# Substitutions in a minibinder against LivG

The target is the probable branched-chain amino acid transport ATP-binding protein LivG.

Target sequence: MALLEIRKLSKSFGGLKAVNSVDLDVEEESITGLIGPNGSGKTTLFNMISGVVQRDSGEIWFMKERIDGLQPFKIYAKGIVRSFQIPRLFWRLTVLDNMLIAAREFIGESFTGTLFRRGKWVSEERKLVDKALDILRLLGLSESAFRFAYQLSGGQMKLLEIGRALMADPKLLLLDEPTAGVHPKLAQDIFRKIEEIRRIYGTAVFVIEHRVETLFSYADWVYVMDNGSLIYSGKPSGVVLDARVQKAYLGDIYVA

Starting binder sequence: MKDNYTEEELYEMYKEQLKIAEEAEDKYMGLPEGASKELKEEYDKEAEEQHRILREILGMLRAL

Co-folded model of the target and the binder:
Amino acid sequence: MALLEIRKLSKSFGGLKAVNSVDLDVEEESITGLIGPNGSGKTTLFNMISGVVQRDSGEIWFMKERIDGLQPFKIYAKGIVRSFQIPRLFWRLTVLDNMLIAAREFIGESFTGTLFRRGKWVSEERKLVDKALDILRLLGLSESAFRFAYQLSGGQMKLLEIGRALMADPKLLLLDEPTAGVHPKLAQDIFRKIEEIRRIYGTAVFVIEHRVETLFSYADWVYVMDNGSLIYSGKPSGVVLDARVQKAYLGDIYVA
Amino acid sequence: MKDNYTEEELYEMYKEQLKIAEEAEDKYMGLPEGASKELKEEYDKEAEEQHRILREILGMLRAL
């Protein structure tokens, strides 16, 4: 049963159909890839799922409920978390503090009011600390928990951003190019951690990537977008062999 | 800062200080590369002081 169901989803900006009658599913506890040439509509699709951009037509269903038309904070409340919607990283605070602040900032106005009315800061803080430390251990950041965020390497920062998103207990995690600008070996490490997240927490992951080699080693399913439309849906192994995919990339798509 | 803040008082202090620390960091990070060493140091000191205060409030919340 699909966790996220998108049906005939469309969005135009002026005369440009940025998303053009897209149908896709994201299964529970899966890693699903979204790739395509620059300008193919990938980011617009994620913006629509997260409520940042409102659709022109079509449907978005999450856990058998309509979410098209909802504000971003309501979509967060249902369990869809996008890594770039997390509050900015506080360089002068510890790694642990950044995890805890992210959790409280995800709560938003409604959660802020709930915590305040309940007077439960200390009890919630201890639960959040345990959770944060467990997530940091999963990500290999346990020894950095009490270091300041500015002391992290670029790769550790990428992992911290994923960890901060996990503080919201997502059922579906949207990742925008989590390995952009990192060394290929580090990209492998990041995806290894993403697979552990899926396995340990049961989190579904929907990930945009530009570099396909690492993605294909970990994804259960891949969608390819071109000019706002889906041109491929299938296992990673079939992507480079598909004629429409080859044409969209002008034959330059390769798998290592 | 007094020794016996209530949880509600500390939480309100935390929310306000978070905004102040964020603003101070933004001012420091927003300085042009050509800004004087003295100006950069002044903004860096202010950002650090506001984050020190934030860390103190978080510490008091953890100690409840």

All structures and binding effects described here are computed, and only experiments could confirm them.

## The binder's first helix

The first design puts tryptophan in place of Glu25, in the binder's first helix. Its parent, the starting binder, has no reliable placement on the target, so the glutamate's contacts are unknown. As for this substitution, the binder is predicted to end up binding worse. Its placement is also uncertain, leaving no contacts to explain the loss.

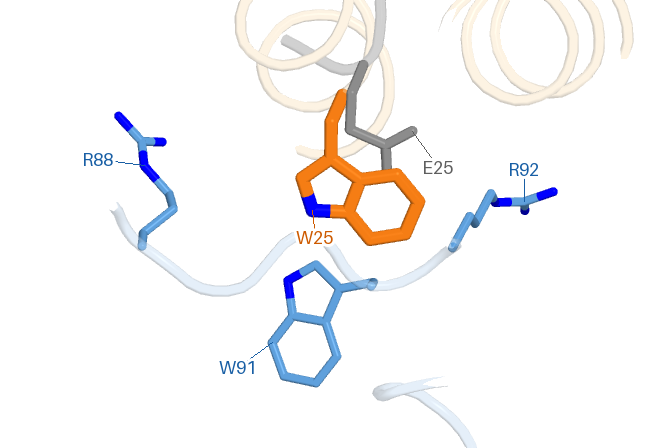
Tryptophan in place of Glu25, with the old side chain gray, the new one orange, and target Arg88, Trp91 and Arg92 blue. These views use one predicted model apiece and draw its polar contacts as dashes; the description keeps to bonds found in a majority of the models.

Next comes tyrosine in place of Glu25, a smaller aromatic side chain with a hydroxyl. After this substitution, the predicted affinity is lower than the parent's. No dependable pose emerges, though both aromatics add bulk and remove a negative charge, and either change could matter.

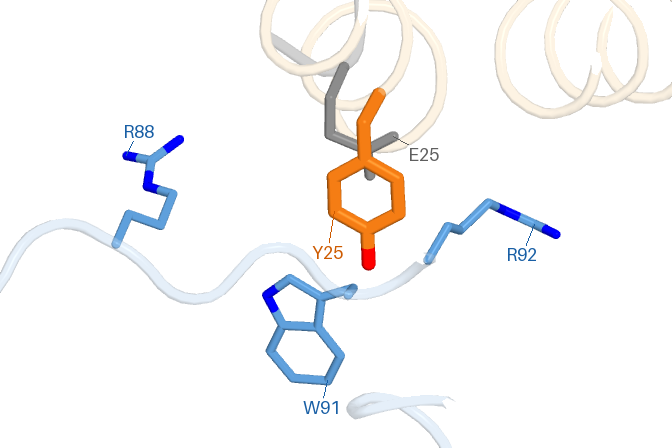
Tyrosine in place of Glu25, with target Arg88, Trp91 and Arg92.

Arginine in place of Glu7 and leucine in place of Glu25 remove two first-helix acids whose partners are unknown. With both in place, the modelled binder appears to underperform the parent. The pose stays unresolved, and the two effects cannot be separated.

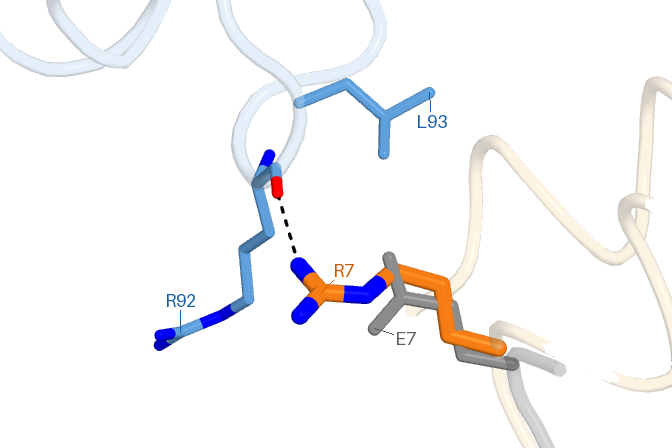
Arginine in place of Glu7, with the old binder overlaid on the new pose and target Arg92 and Leu93 drawn.

## Positions along both helices

Glycine in place of Leu54, in the second helix, comes with arginine in place of Leu64, at the binder's tail. Neither leucine has assignable contacts. As for this pair, the computed binding ends up worse. There is again no trustworthy pose. Glycine tends to destabilize helices, but that is only a possible cause.

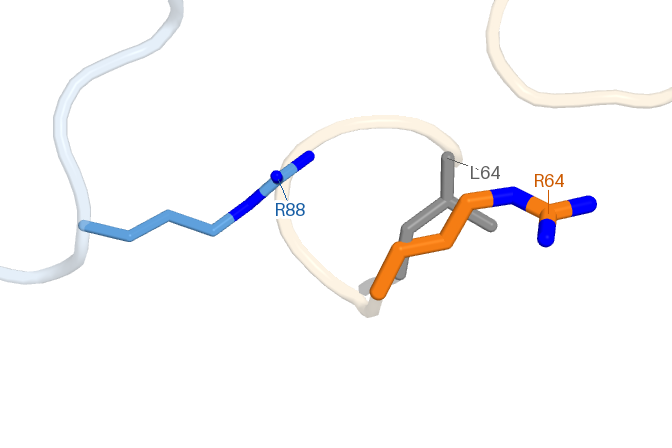
Arginine in place of Leu64, with the old binder overlaid on the new pose and target Arg88 drawn.

Another design has aspartate in place of both Glu8 and Glu22, shortening two first-helix acids with no known partners by one carbon each. After these substitutions, the predicted affinity is about the same, and the parent is kept. Contacts can now be read, however. Binder Asp22 makes a salt bridge and a backbone hydrogen bond with target Arg88 and rests against Phe90, while binder Asp8 only grazes target Arg118 and Gly119.

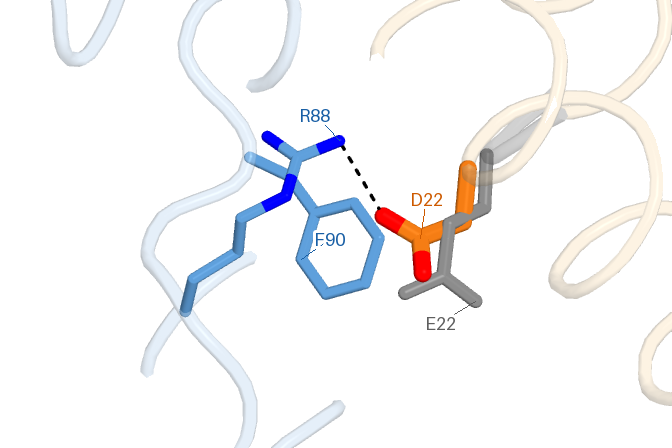
Aspartate in place of Glu22, with target Arg88 and Phe90.

Arginine in place of Glu25 and glycine in place of Asp26 alter neighbouring acids, whose contacts in the parent are likewise unknown. With these in place, the binder is expected to underperform the parent. It finds no clear position on the target, so the charge reversal and a loosened helix are both just candidate explanations.

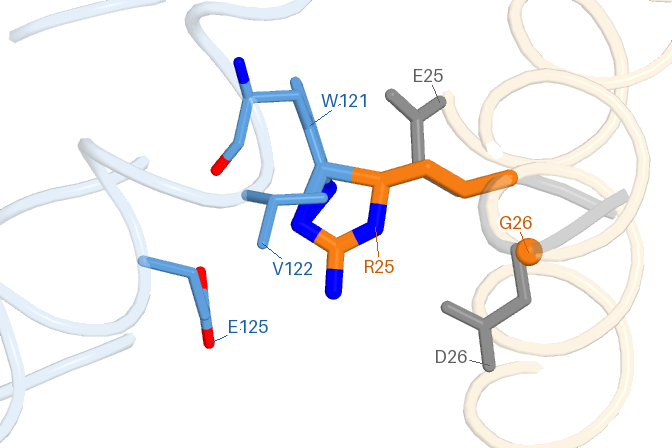
Arginine in place of Glu25 and glycine in place of Asp26, with the old binder overlaid on the new pose and target Trp121, Val122 and Glu125 drawn.

Glutamine in place of Ala47 puts a longer, polar side chain at a second-helix position with no established contacts. As for this change, the binder ends up binding worse in the prediction. Without a settled pose, the cause remains open.

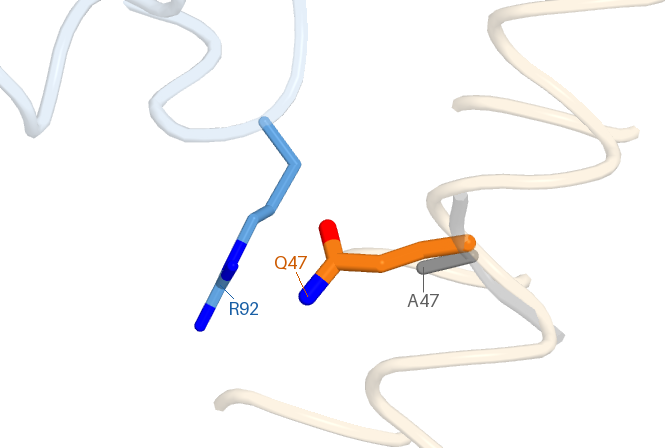
Glutamine in place of Ala47, with the old binder overlaid on the new pose and target Arg92 drawn.

The next design has only aspartate in place of Glu22, again on the starting binder with its undefined contacts. After this substitution, the predicted affinity is far higher, and this design becomes the parent. Binder Asp22 again lies against target Phe90 and makes a salt bridge and a backbone hydrogen bond with Arg88. The shorter acid plausibly holds its charge at a suitable distance from the arginine, with less flexibility to lose.

The earlier double substitution differs only by Asp8, which therefore seems to cancel the benefit. In the new parent, binder Glu8 touches target Phe116, perhaps beyond an aspartate's reach.

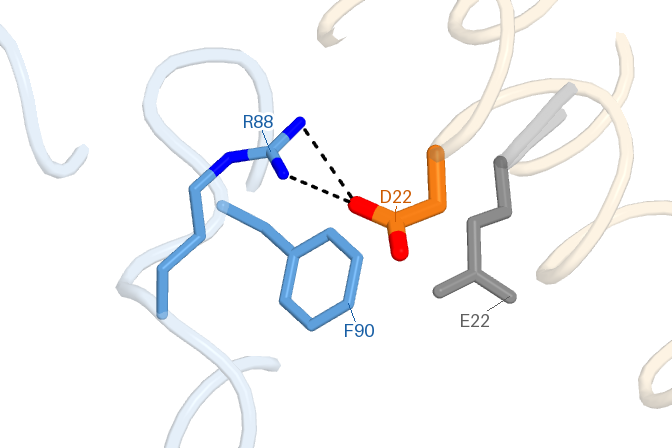
Aspartate in place of Glu22, shown with target Arg88 and Phe90.

## The target surfaces around Trp121 and Arg92

On the Asp22 parent, histidine in place of Glu7 is paired with methionine in place of Ala47. Binder Glu7 lies against target Phe116, Trp121 and Val122, while Ala47 just brushes target Arg92. With this pair in place, the binder is predicted to fall far short of the parent. It loses its defined pose. Histidine may fit the hydrophobic patch less well than glutamate's flexible stem, or methionine may crowd Arg92.

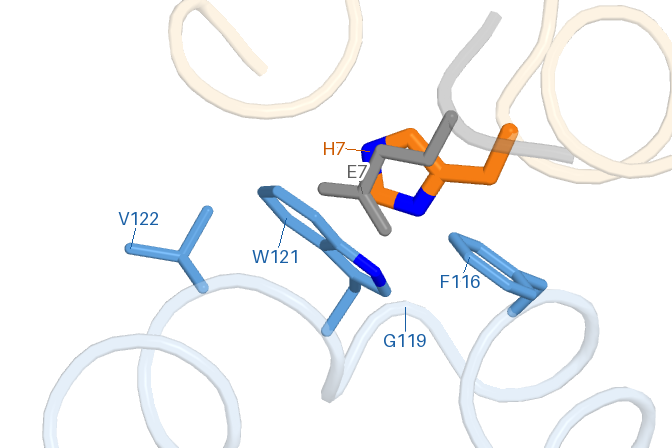
Histidine in place of Glu7, with target Phe116, Gly119, Trp121 and Val122.

Aspartate in place of Glu25 shortens a side chain that leans on target Arg88 and forms a salt bridge with Arg92. As for this substitution, the modelled binding ends up far worse. No reliable pose remains. Charge alone is evidently insufficient in this parent, which may need glutamate's length to engage both arginines.

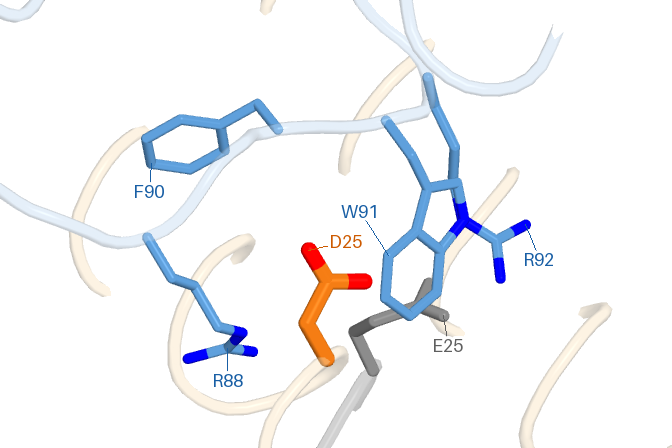
Aspartate in place of Glu25, with target Arg88, Phe90, Trp91 and Arg92.

Tryptophan in place of Tyr11 comes with tyrosine in place of Arg55. Binder Tyr11 nestles against target Thr112, Phe116 and Trp121. Binder Arg55 hydrogen-bonds to the backbone of target Arg92 and lies along Leu93 and Phe148. After these substitutions, the computed affinity is far lower. The placement becomes uncertain. The larger ring at position 11 might not fit, or Tyr55 might fail to replace the hydrogen bond.

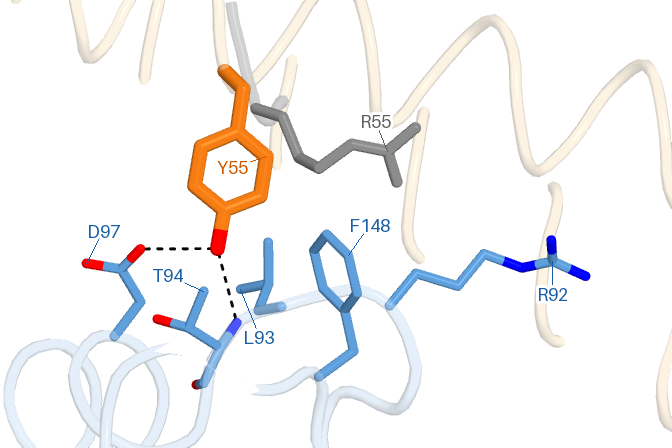
Tyrosine in place of Arg55, with target Arg92, Leu93, Thr94, Asp97 and Phe148.

Leucine in place of Tyr11 changes only the residue touching target Thr112, Phe116 and Trp121. With leucine in place, the modelled binder appears to underperform the parent by a wide margin. Its pose is no longer dependable, suggesting that this site needs tyrosine's flat ring, reach or hydroxyl as well as hydrophobicity.

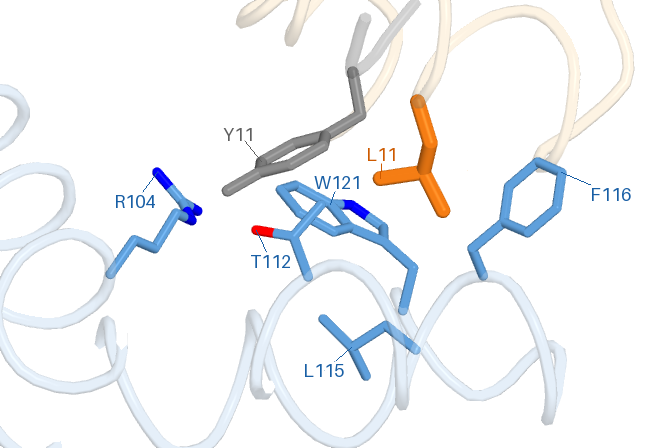
Leucine in place of Tyr11, with target Arg104, Thr112, Leu115, Phe116 and Trp121.

Tyrosine in place of Glu25 returns, now in a parent where the glutamate contacts target Arg88 and Arg92. As for tyrosine in this setting, the binder is predicted to end up binding far worse. It has no clear pose, and a bulky neutral ring is probably a poor replacement for an acid beside two arginines.

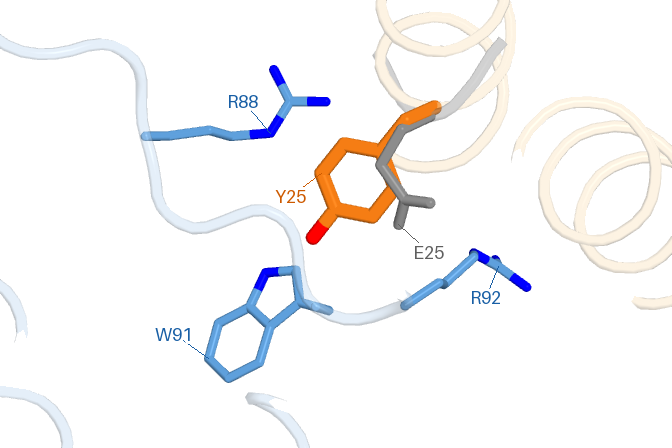
Tyrosine in place of Glu25, with the variant overlaid on the parent's pose and target Arg88, Trp91 and Arg92 drawn.

## The target surfaces around Phe116 and Phe90

Serine in place of Tyr11 is combined with isoleucine in place of Leu18. The tyrosine contacts target Thr112, Phe116 and Trp121, and the leucine contacts target Phe90 and Ile101. After these substitutions, the expected affinity is far lower.

Binder Ile18 keeps both of leucine's partners, but Ser11 retains only target Phe116. Binder Glu7 and Glu8 lose Phe116, and binder Lys15 gives up its salt bridge with target Glu109. New contacts form from binder Glu7, Tyr14 and Lys15 to target Gly119, Trp121 and Phe116, respectively. Loss of the tyrosine is the likelier cause, given the result with Leu11, although isoleucine may contribute.

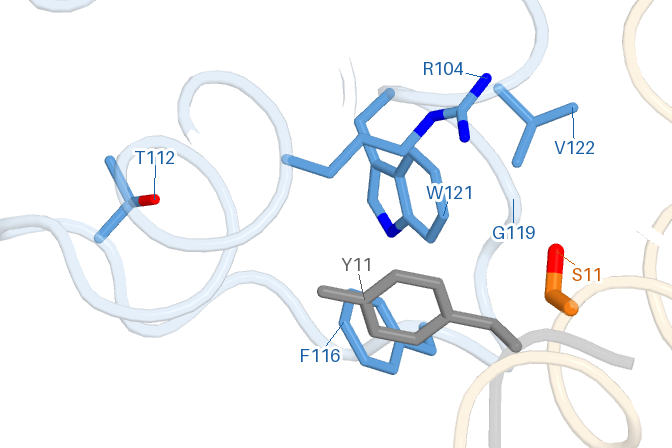
Serine in place of Tyr11, with target Arg104, Thr112, Phe116, Gly119, Trp121 and Val122.

Aspartate in place of Glu25 is combined with phenylalanine in place of His51, in the second helix. The glutamate touches target Arg88 and pairs with Arg92, and the histidine rests on target Arg92 and Leu93. With both in place, the binder is predicted to outbind the parent, and both are kept.

Binder Phe51 retains histidine's partners and adds target Phe90, while Asp25 leaves target Arg88 and lies against Arg92, preserving the salt bridge. Elsewhere, binder Tyr11 gains a hydrogen bond to target Glu109, Lys15 a salt bridge with target Glu105, and Leu64 a backbone hydrogen bond with target Arg126. Since Asp25 alone is strongly unfavorable, Phe51 makes the difference, probably by covering the nonpolar Phe90 and Leu93 surface more fully. Phe51 is never tried with Glu25, so whether Asp25 helps or is merely tolerated is unknown.

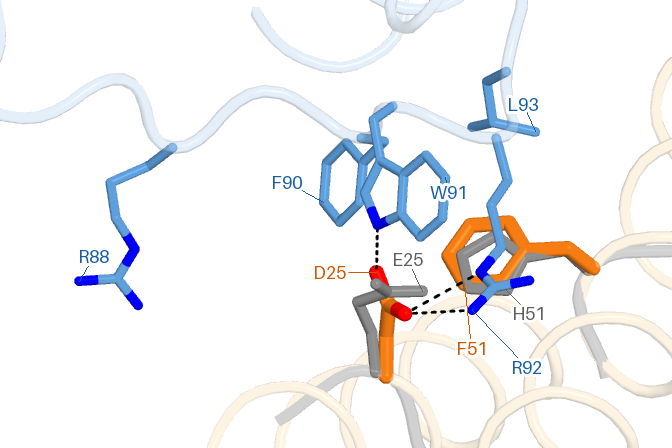
Phenylalanine in place of His51 and aspartate in place of Glu25, with target Arg88, Phe90, Trp91, Arg92 and Leu93.

## The whole interface

The best design carries Asp22, Asp25 and Phe51. It has a well-defined modelled interface and is predicted to bind far better than the starting binder.

Final binder sequence: MKDNYTEEELYEMYKEQLKIADEADDKYMGLPEGASKELKEEYDKEAEEQFRILREILGMLRAL

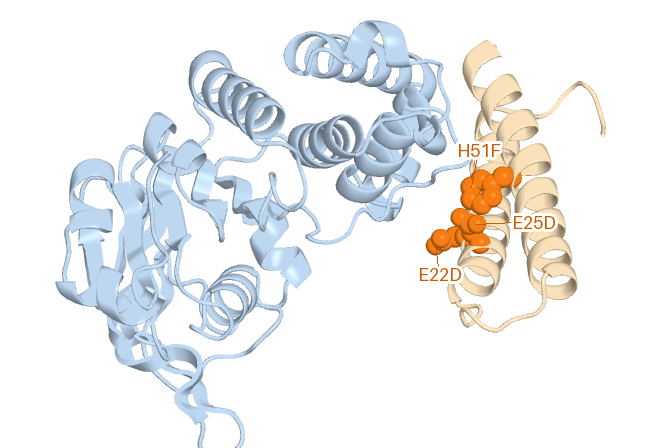
The final complex, with the target pale blue, the binder pale orange and the side chains that differ from the start as orange spheres.

The predictions favor a binder that covers two hydrophobic patches. At the patch around target Phe116 and Trp121, they favor tyrosine at binder position 11, flanked by glutamates at 7 and 8, with binder Leu61 and Leu64 also touching Trp121. At the patch around target Phe90 and Leu93, they favor phenylalanine at 51, alongside binder Leu18, Leu54, Leu58 and the long side chain of Arg55.

Complementary charges border these patches. Binder Asp25, Asp44 and Glu48 pair with target Arg92, binder Lys15 with target Glu105 and Glu109, and binder Arg62 with target Asp97. Position 22 favors aspartate over glutamate, although the final model retains only its contact with target Phe90, so the Arg88 salt bridge may not be the whole explanation.

The predictions argue against replacing Tyr11, shortening Glu8, removing the acid at 25, or shortening that acid without Phe51. Larger residues at 47 and glycines in the helices also fare poorly, though mostly in combination with other substitutions. Even a one-carbon change can have a large computed effect here, so each substitution needs judging together with the residues around it.